# Designing a minibinder for a Methanocella flavodoxin-like domain-containing protein

Target sequence: MKIGIIVHSQTGHNLAVAEALKAKLAAAGHSANIERINPVDPKQTDAKKIQIEKLPDLSAYDALVLAAPVQAFSLSNVMKAYLPHLPALNGKKVAIFVTKGLPFNWTGGNSSVSAIKNAVESKGGVVVGSELMAWGGDADRDKRIGDMVDRLSKLF

Starting binder sequence: SSELEKKFEKKAEKFAKKKGFKSVEEFLKELDYYLKLSGLPEEIYKFMEENKEDMEAFLEALDALLEKYKNQ

Every structure and effect described here comes from computational prediction, not from measurement.

## Helix 1 and the loop after helix 2

Q: Round 1 applies p.Phe8Leu + p.Ala12Arg to the starting binder, the first working design. What happens?

A: The pair is predicted to destabilize the complex severely. In helix 1, the binder's Phe8 rests on target Phe104 and its Ala12 on target Trp106, but the variant cannot be placed with confidence. Leucine removes an aromatic ring, while arginine brings bulk and charge to a small nonpolar site. Either could be responsible, and neither is kept.

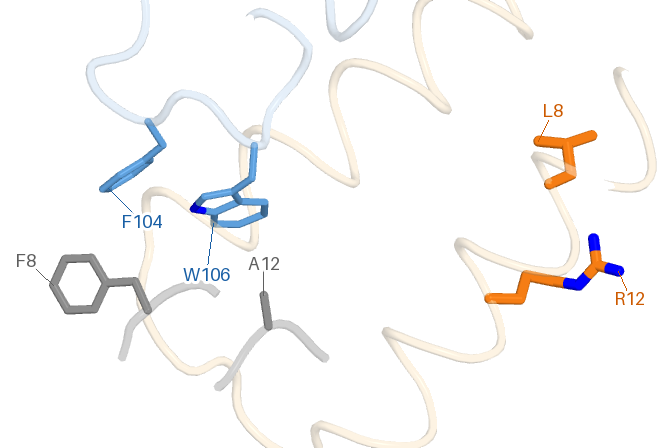
The p.Phe8Leu + p.Ala12Arg variant is overlaid on the earlier pose, with old side chains in gray, new ones in orange and target Phe104 and Trp106 in blue. The close-ups each come from a single predicted structure, whose polar contacts are dashed; a bond that most other predictions lack is treated as absent in the text.

Q: What does p.Gly39Ala do in round 2?

A: It is predicted to destabilize the complex greatly and is dropped. The binder's Gly39, in a loop, only grazes target Thr45, so contacts do not explain why the variant has no reliable pose. The loop may need backbone angles that glycine adopts more easily than alanine.

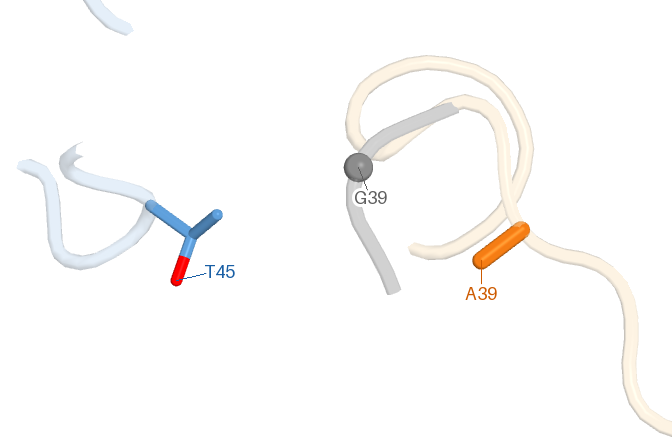
The p.Gly39Ala variant is overlaid on the earlier pose near target Thr45.

Q: Round 3 shortens an acidic side chain with p.Glu5Asp. How does it fare?

A: Strong destabilization is predicted, so glutamate stays. The binder's Glu5 lies along target Phe104, Asn105 and Trp106 and hydrogen-bonds to the Asn105 backbone. With aspartate, the binding arrangement becomes uncertain. The charge is unchanged, which suggests that the reach of the side chain matters.

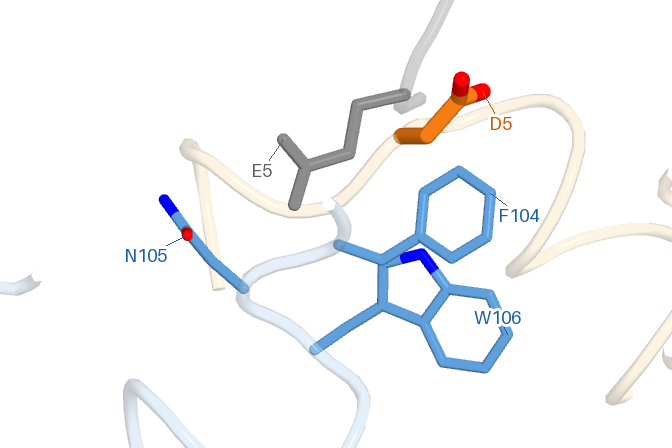
The p.Glu5Asp variant is overlaid on the earlier pose beside target Phe104, Asn105 and Trp106.

## Helix 2 and its surroundings

Q: What follows from p.Asp32Gly + p.Leu35Tyr in round 4?

A: Together they are predicted to destabilize the complex sharply, and both are discarded. The binder's Asp32 touches target Phe73 and hydrogen-bonds to the backbone of Phe73 and Ser74 and to the Ser74 side chain. Binder Leu35 covers target Ala72 and Phe73. No dependable pose remains, perhaps because glycine cannot supply those bonds, or because tyrosine crowds the leucine's space.

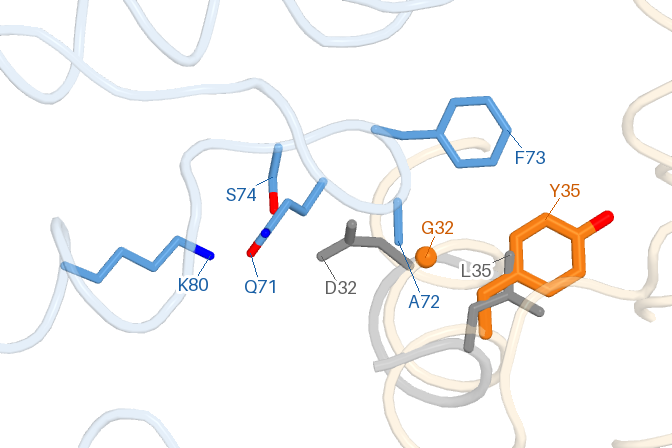
The p.Asp32Gly + p.Leu35Tyr replacements are shown with target Gln71, Ala72, Phe73, Ser74 and Lys80.

Q: Round 5 combines p.Asp32Lys + p.Leu37Ile. What is the effect?

A: The combination is predicted to destabilize the complex heavily and is set aside. Lysine cannot accept hydrogen bonds as the binder's Asp32 can, a plausible reason that the variant finds no convincing position. Binder Leu37 only brushes target Thr45, but isoleucine suits a helix less well and may share the blame.

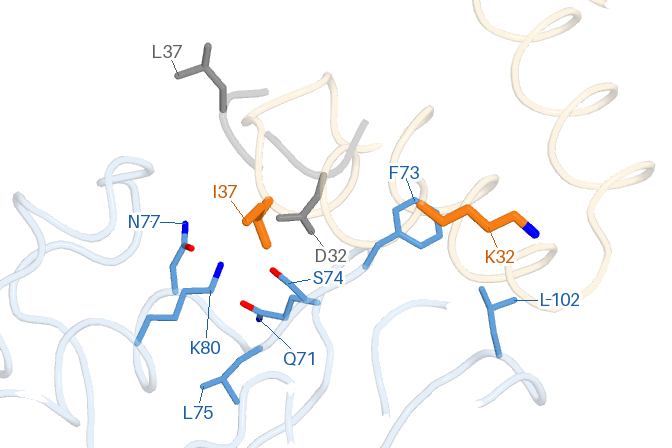
The p.Asp32Lys + p.Leu37Ile variant is overlaid on the earlier pose near target residues including Gln71, Phe73, Ser74 and Lys80.

Q: How does the complex respond to p.Leu31Phe in round 6?

A: It is predicted to be much less stable, and leucine is retained. The binder's Leu31 sits against target Phe73, alongside binder Leu28 and Leu35. Phenylalanine is also hydrophobic, yet it leaves the pose unresolved. This tightly shared space seems to select for shape as well as nonpolar character.

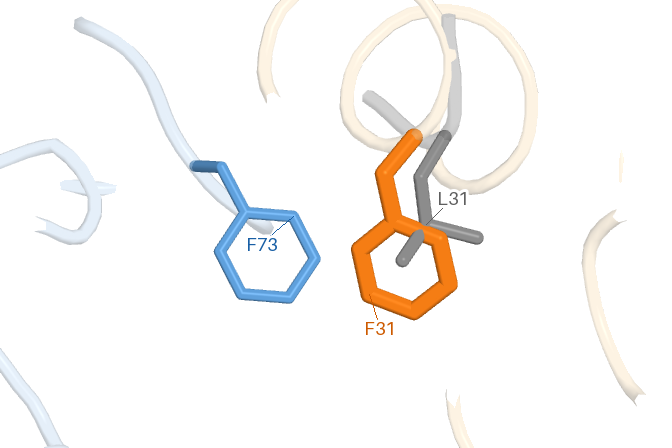
The p.Leu31Phe variant is overlaid on the earlier pose next to target Phe73.

Q: In round 7, what comes of p.Glu5Leu + p.Leu35Gln?

A: A large destabilization is predicted, and neither carries forward. Leucine cannot reproduce the hydrogen bond from binder Glu5 to the target's Asn105 backbone. Glutamine puts a polar amide where binder Leu35 meets nonpolar target Ala72 and Phe73. The variant lacks a trustworthy pose, and the two contributions cannot be separated.

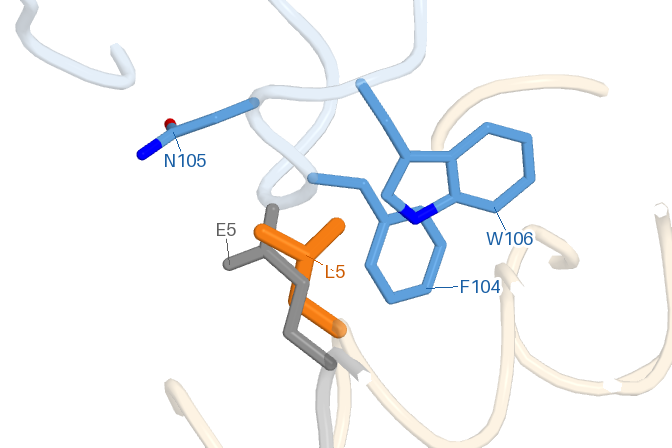
The p.Glu5Leu replacement is overlaid on the earlier pose beside target Phe104, Asn105 and Trp106.

Q: Round 8 removes a side chain with p.Lys36Gly. What results?

A: This is predicted to destabilize the complex markedly, so it is not adopted. The binder's Lys36 hydrogen-bonds to the backbone of target Gln71, Ser74 and Leu75 and to the Ser74 side chain, while lying against Gln71 and Asn77. With glycine, no clear pose emerges. That network probably outweighs any repulsion from nearby target Lys80.

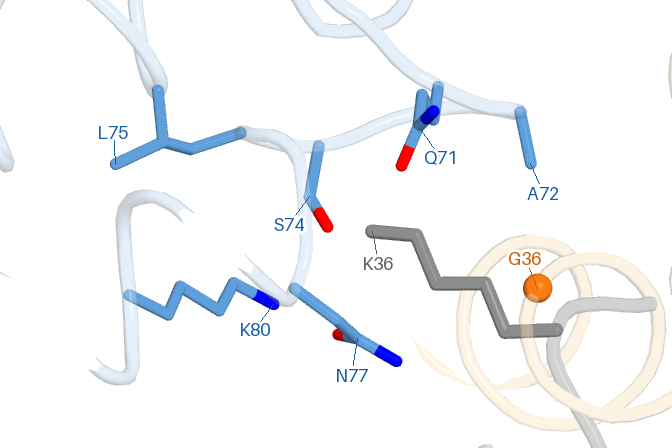
The p.Lys36Gly variant is overlaid on the earlier pose near target Gln71, Ala72, Ser74, Leu75, Asn77 and Lys80.

Q: What about p.Asp32Pro, in round 9?

A: Proline is predicted to destabilize the complex greatly and is rejected. The variant has no credible placement. Proline lacks the carboxylate that links binder Asp32 to target Phe73 and Ser74, and it tends to kink helices, so it may also displace neighbouring contacts along helix 2.

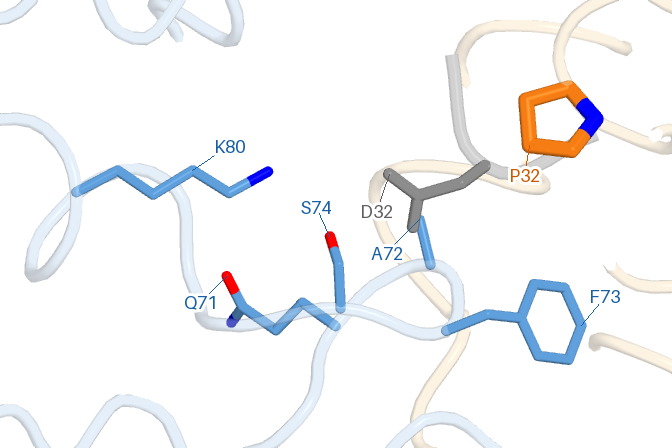
The p.Asp32Pro replacement is shown with target Gln71, Ala72, Phe73, Ser74 and Lys80.

Q: Round 10 exchanges two hydrophobic residues with p.Leu28Met. Where does that lead?

A: It leads to a steep predicted loss of stability, leaving the working design unchanged. The binder's Leu28 spans target Phe73 and Trp106, which belong to different loops. Methionine gives no assured pose. Its flexible, unbranched chain may fill the space between the rings less well than leucine does.

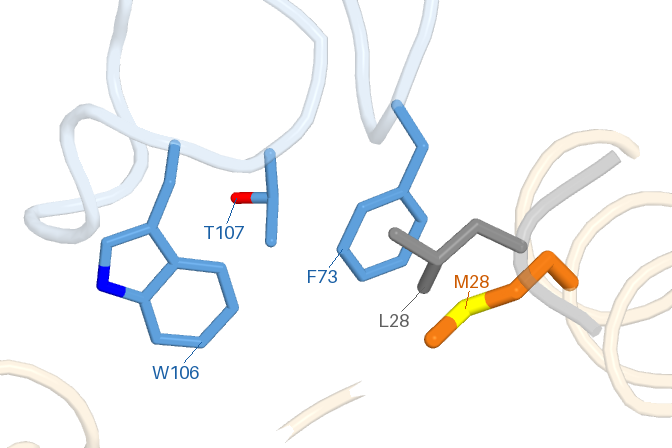
The p.Leu28Met replacement is shown with target Phe73, Trp106 and Thr107.

## Helix 3 and the adjoining helices

Q: Round 11 introduces a ring with p.Met48Tyr. What happens?

A: The replacement is predicted to stabilize the complex, and this variant becomes the working design. In helix 3, the binder's Met48 touches target Phe73 and Leu102, whereas Tyr48 lies across Leu102, Pro103 and Phe104. A broad ring plausibly covers this nonpolar stretch better.

Nearby contacts shift too. Binder Leu40 leaves target Gln71 and Ala72, while binder Pro41 meets target Ala72 and binder Ile44 reaches target Phe73 and Leu102.

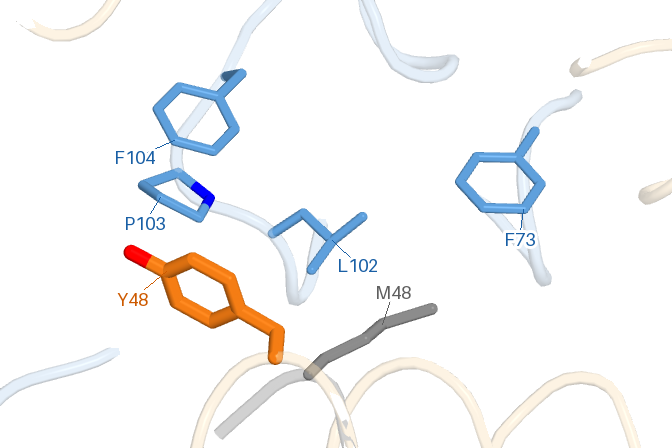
The p.Met48Tyr replacement is shown with target Phe73, Leu102, Pro103 and Phe104.

Q: How does the charge reversal p.Glu9Arg fare in round 12?

A: It is predicted to destabilize the complex severely, so glutamate remains. The binder's Glu9 leans on target Trp106. Arginine often pairs well with tryptophan, yet here the pose becomes doubtful. That contact alone does not explain the result, though the positive charge might disturb the binder's lysine-rich helix 1.

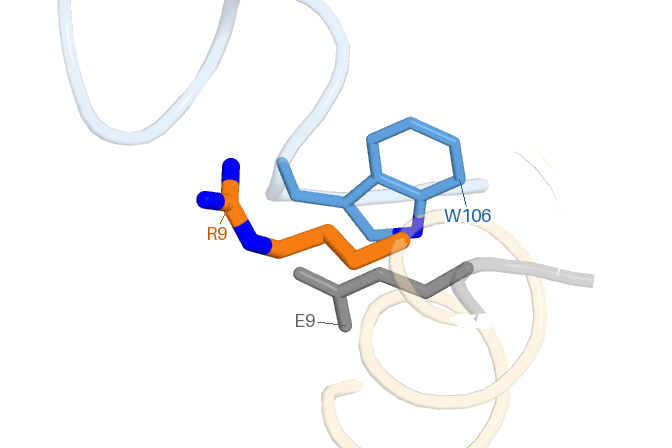
The p.Glu9Arg variant is overlaid on the earlier pose beside target Trp106.

Q: Round 13 pairs p.Leu28Ile + p.Asp32Glu. What is their effect?

A: The prediction is a major destabilization, and both are dropped. Binder Leu28 now contacts target Phe73, Trp106 and Thr107, and binder Asp32 still bonds to target Phe73 and Ser74. The variant cannot be positioned reliably. Isoleucine moves a branch and glutamate extends the acid, so either may spoil a close fit despite the similar chemistry.

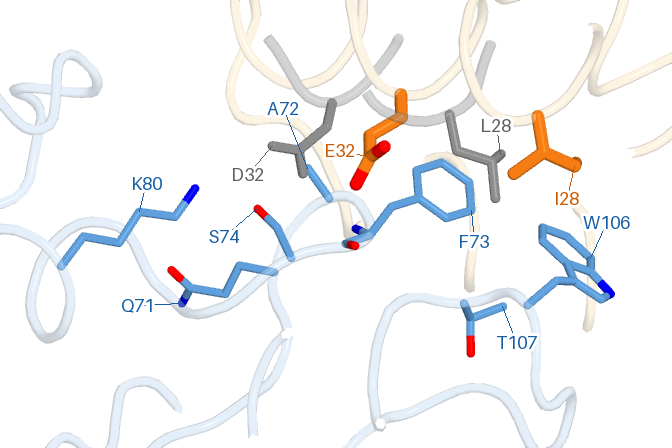
The p.Leu28Ile + p.Asp32Glu replacements are shown with target residues including Phe73, Ser74, Trp106 and Thr107.

Q: What do p.Phe8Asp + p.Leu31Tyr bring in round 14?

A: They are predicted to destabilize the complex strongly and are not kept. Binder Phe8 rests on target Phe104 and Trp106 in the working design, but Asp8 hardly reaches them. Binder Tyr31 has no consistent target contact, whereas Leu31 meets Phe73. A charge beside aromatic rings and an ill-fitting tyrosine are both plausible causes.

Elsewhere, binder Glu5 loses target Trp106, and the hydrogen bonds from binder Lys36 to the target's Ser74 backbone and from the binder's Leu37 backbone to target Thr45 disappear. New contacts, binder Lys36 with target Ala72 and binder Met55 with target Trp106, do not compensate.

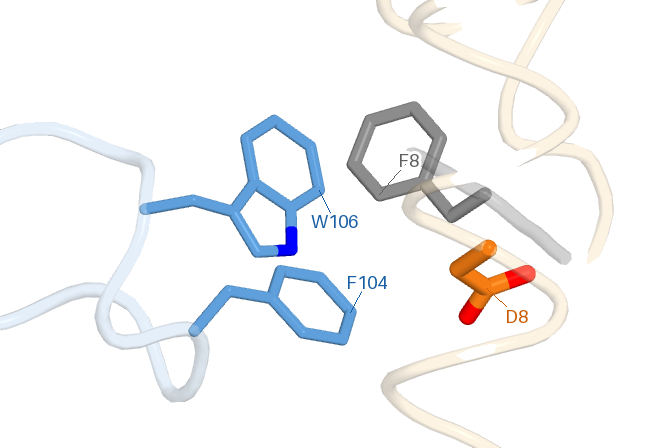
The p.Phe8Asp replacement is shown with target Phe104 and Trp106.

Q: What do p.Phe8Met + p.Tyr48Phe bring in round 15?

A: They are predicted to stabilize the complex, and both enter the working design. Binder Met8 keeps the contact with target Phe104 but gives up Trp106, which binder Met55 now touches. Binder Phe48 covers target Leu102, Pro103 and Phe104 just as tyrosine does, suggesting that the hydroxyl is dispensable. Both new side chains suit a nonpolar surface, but neither can be credited alone.

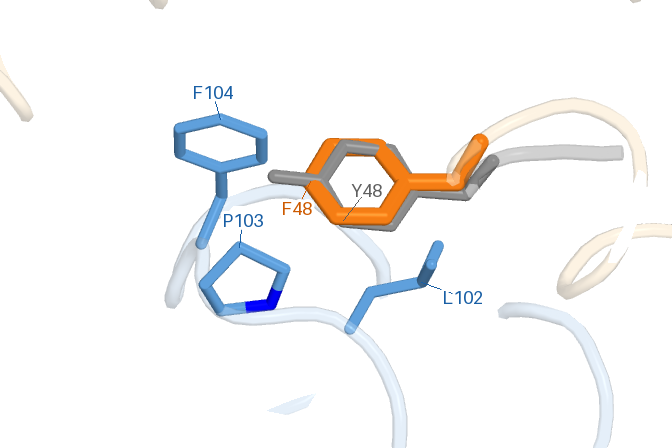
The p.Tyr48Phe replacement is shown with target Leu102, Pro103 and Phe104.

## Side chains facing the target's loops

Q: Round 16 swaps isomers with p.Leu31Ile. How does that turn out?

A: Isoleucine is predicted to destabilize the complex substantially and is discarded. Binder residue 31 touches target Phe73 both before and after, so the contacts offer no explanation. Taken with the phenylalanine and tyrosine variants, the result suggests a preference for leucine's particular shape.

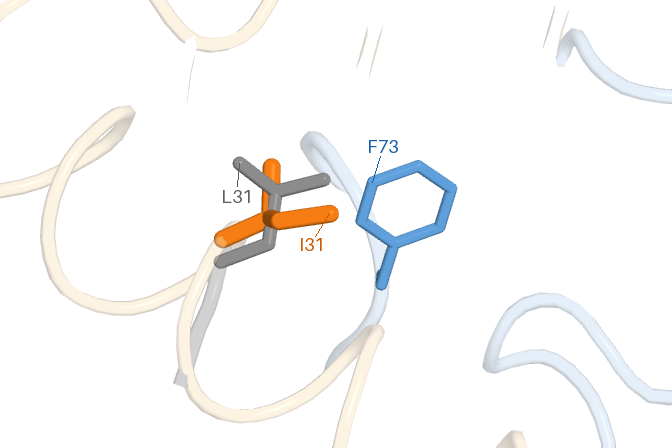
The p.Leu31Ile replacement is shown with target Phe73.

Q: In round 17, p.Lys36Met removes a positive charge. What follows?

A: A large predicted destabilization follows, and lysine stays. Methionine has a similar length and would avoid repelling target Lys80, but it cannot donate the hydrogen bonds that binder Lys36 makes to target Gln71, Ser74 and Leu75. As with glycine, the pose is uncertain, pointing to the amino group as the important feature.

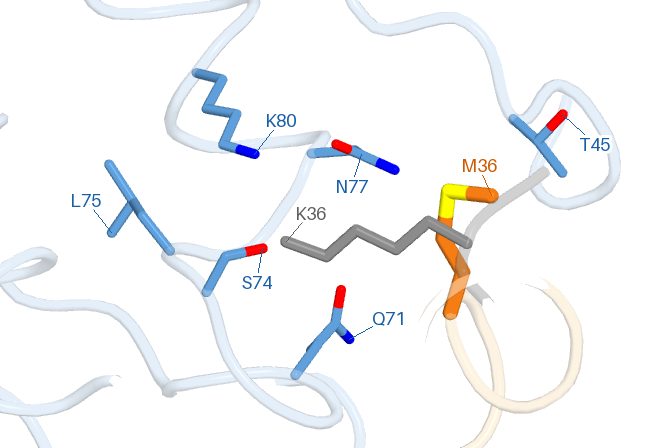
The p.Lys36Met variant is overlaid on the earlier pose near target Thr45, Gln71, Ser74, Leu75, Asn77 and Lys80.

Q: What is the result of p.Phe48Val in round 18?

A: Valine is predicted to destabilize the complex sharply, so phenylalanine is retained. Binder Val48 holds on to target Leu102 but no longer reaches Pro103 or Phe104. Binder Ile44 also loses target Ala72 and Phe73, and binder Tyr45 loses target Gly101. Across methionine, tyrosine, phenylalanine and valine, the site seems to reward a broad ring.

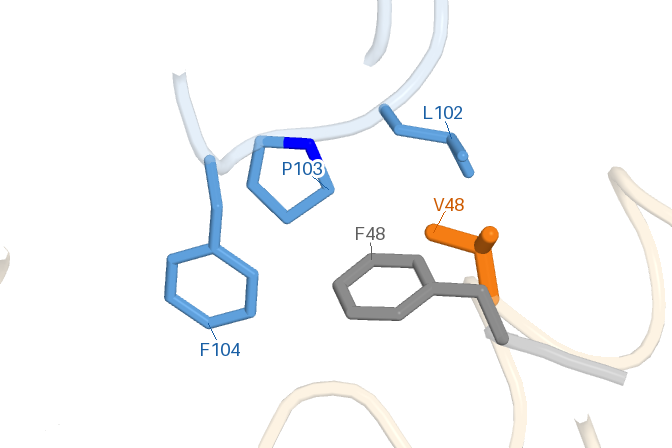
The p.Phe48Val replacement is shown with target Leu102, Pro103 and Phe104.

Q: Round 19 makes p.Glu5Thr + p.Tyr45Ser. How does the complex respond?

A: It is predicted to lose much of its stability, and the pair is dropped. Binder Thr5 only skims target Phe104 and Trp106 and lacks glutamate's bond to the Asn105 backbone. Binder Ser45 scarcely meets target Gly101 and Leu102, which Tyr45 covers. Both may be too short, though their effects are not separated.

Further contacts vanish: binder Leu35 with target Phe73, binder Ile44 with target Ala72, and binder Met55 with target Trp106. Binder Lys36 does gain target Ala72.

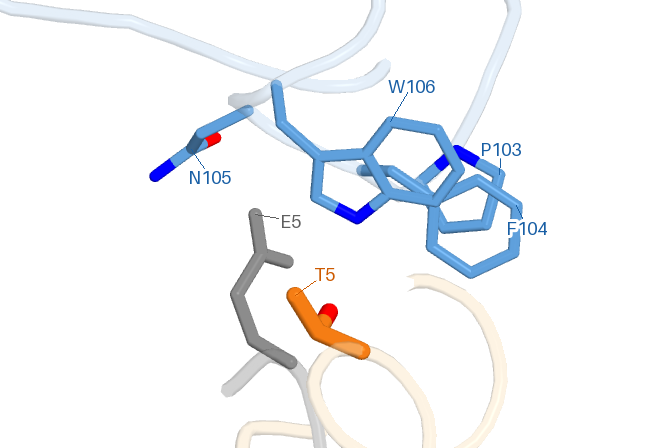
The p.Glu5Thr replacement is shown with target Pro103, Phe104, Asn105 and Trp106.

## The whole interface

The best design is the one from round 15, which differs from the start by p.Phe8Met + p.Met48Phe. It is predicted to form a far more stable complex, and its interface is modelled with confidence.

Final binder sequence: SSELEKKMEKKAEKFAKKKGFKSVEEFLKELDYYLKLSGLPEEIYKFFEENKEDMEAFLEALDALLEKYKNQ

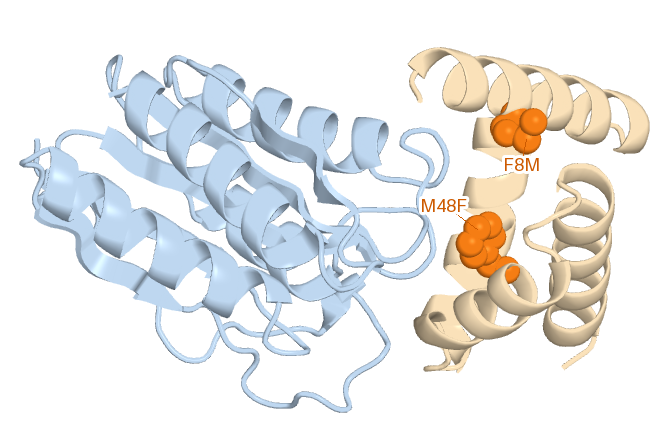
The final complex is shown with the target in pale blue, the binder in pale orange and the side chains from p.Phe8Met + p.Met48Phe as orange spheres.

The predictions favor closely fitted nonpolar cover for two target loops. Around target Phe73, this comes from binder Leu28, Leu31, Leu35, Ile44 and Leu62. Along target Gly101 to Phe104, they favor an aromatic ring at binder position 48, accompanied by Tyr45 and Met8. Target Trp106 is surrounded by binder Glu5, Glu9, Ala12, Val24, Leu28 and Met55. Several of these residues were never varied alone, so their individual importance is less certain.

The predictions also favor polar groups of the right length and kind to bond with the target's backbone: binder Glu5 for target Asn105, binder Asp32 for target Phe73 and Ser74, and binder Lys36 for target Gln71, Ser74 and Leu75.

They argue against shortening Glu5, removing the bonding groups of Asp32 or Lys36, shrinking residue 48 to valine, reversing the charge of Glu9 or giving Gly39 a methyl group. Even conservative hydrophobic swaps at binder Leu28 and Leu31 are predicted to be costly, so this target appears to demand the right shape as much as the right chemistry.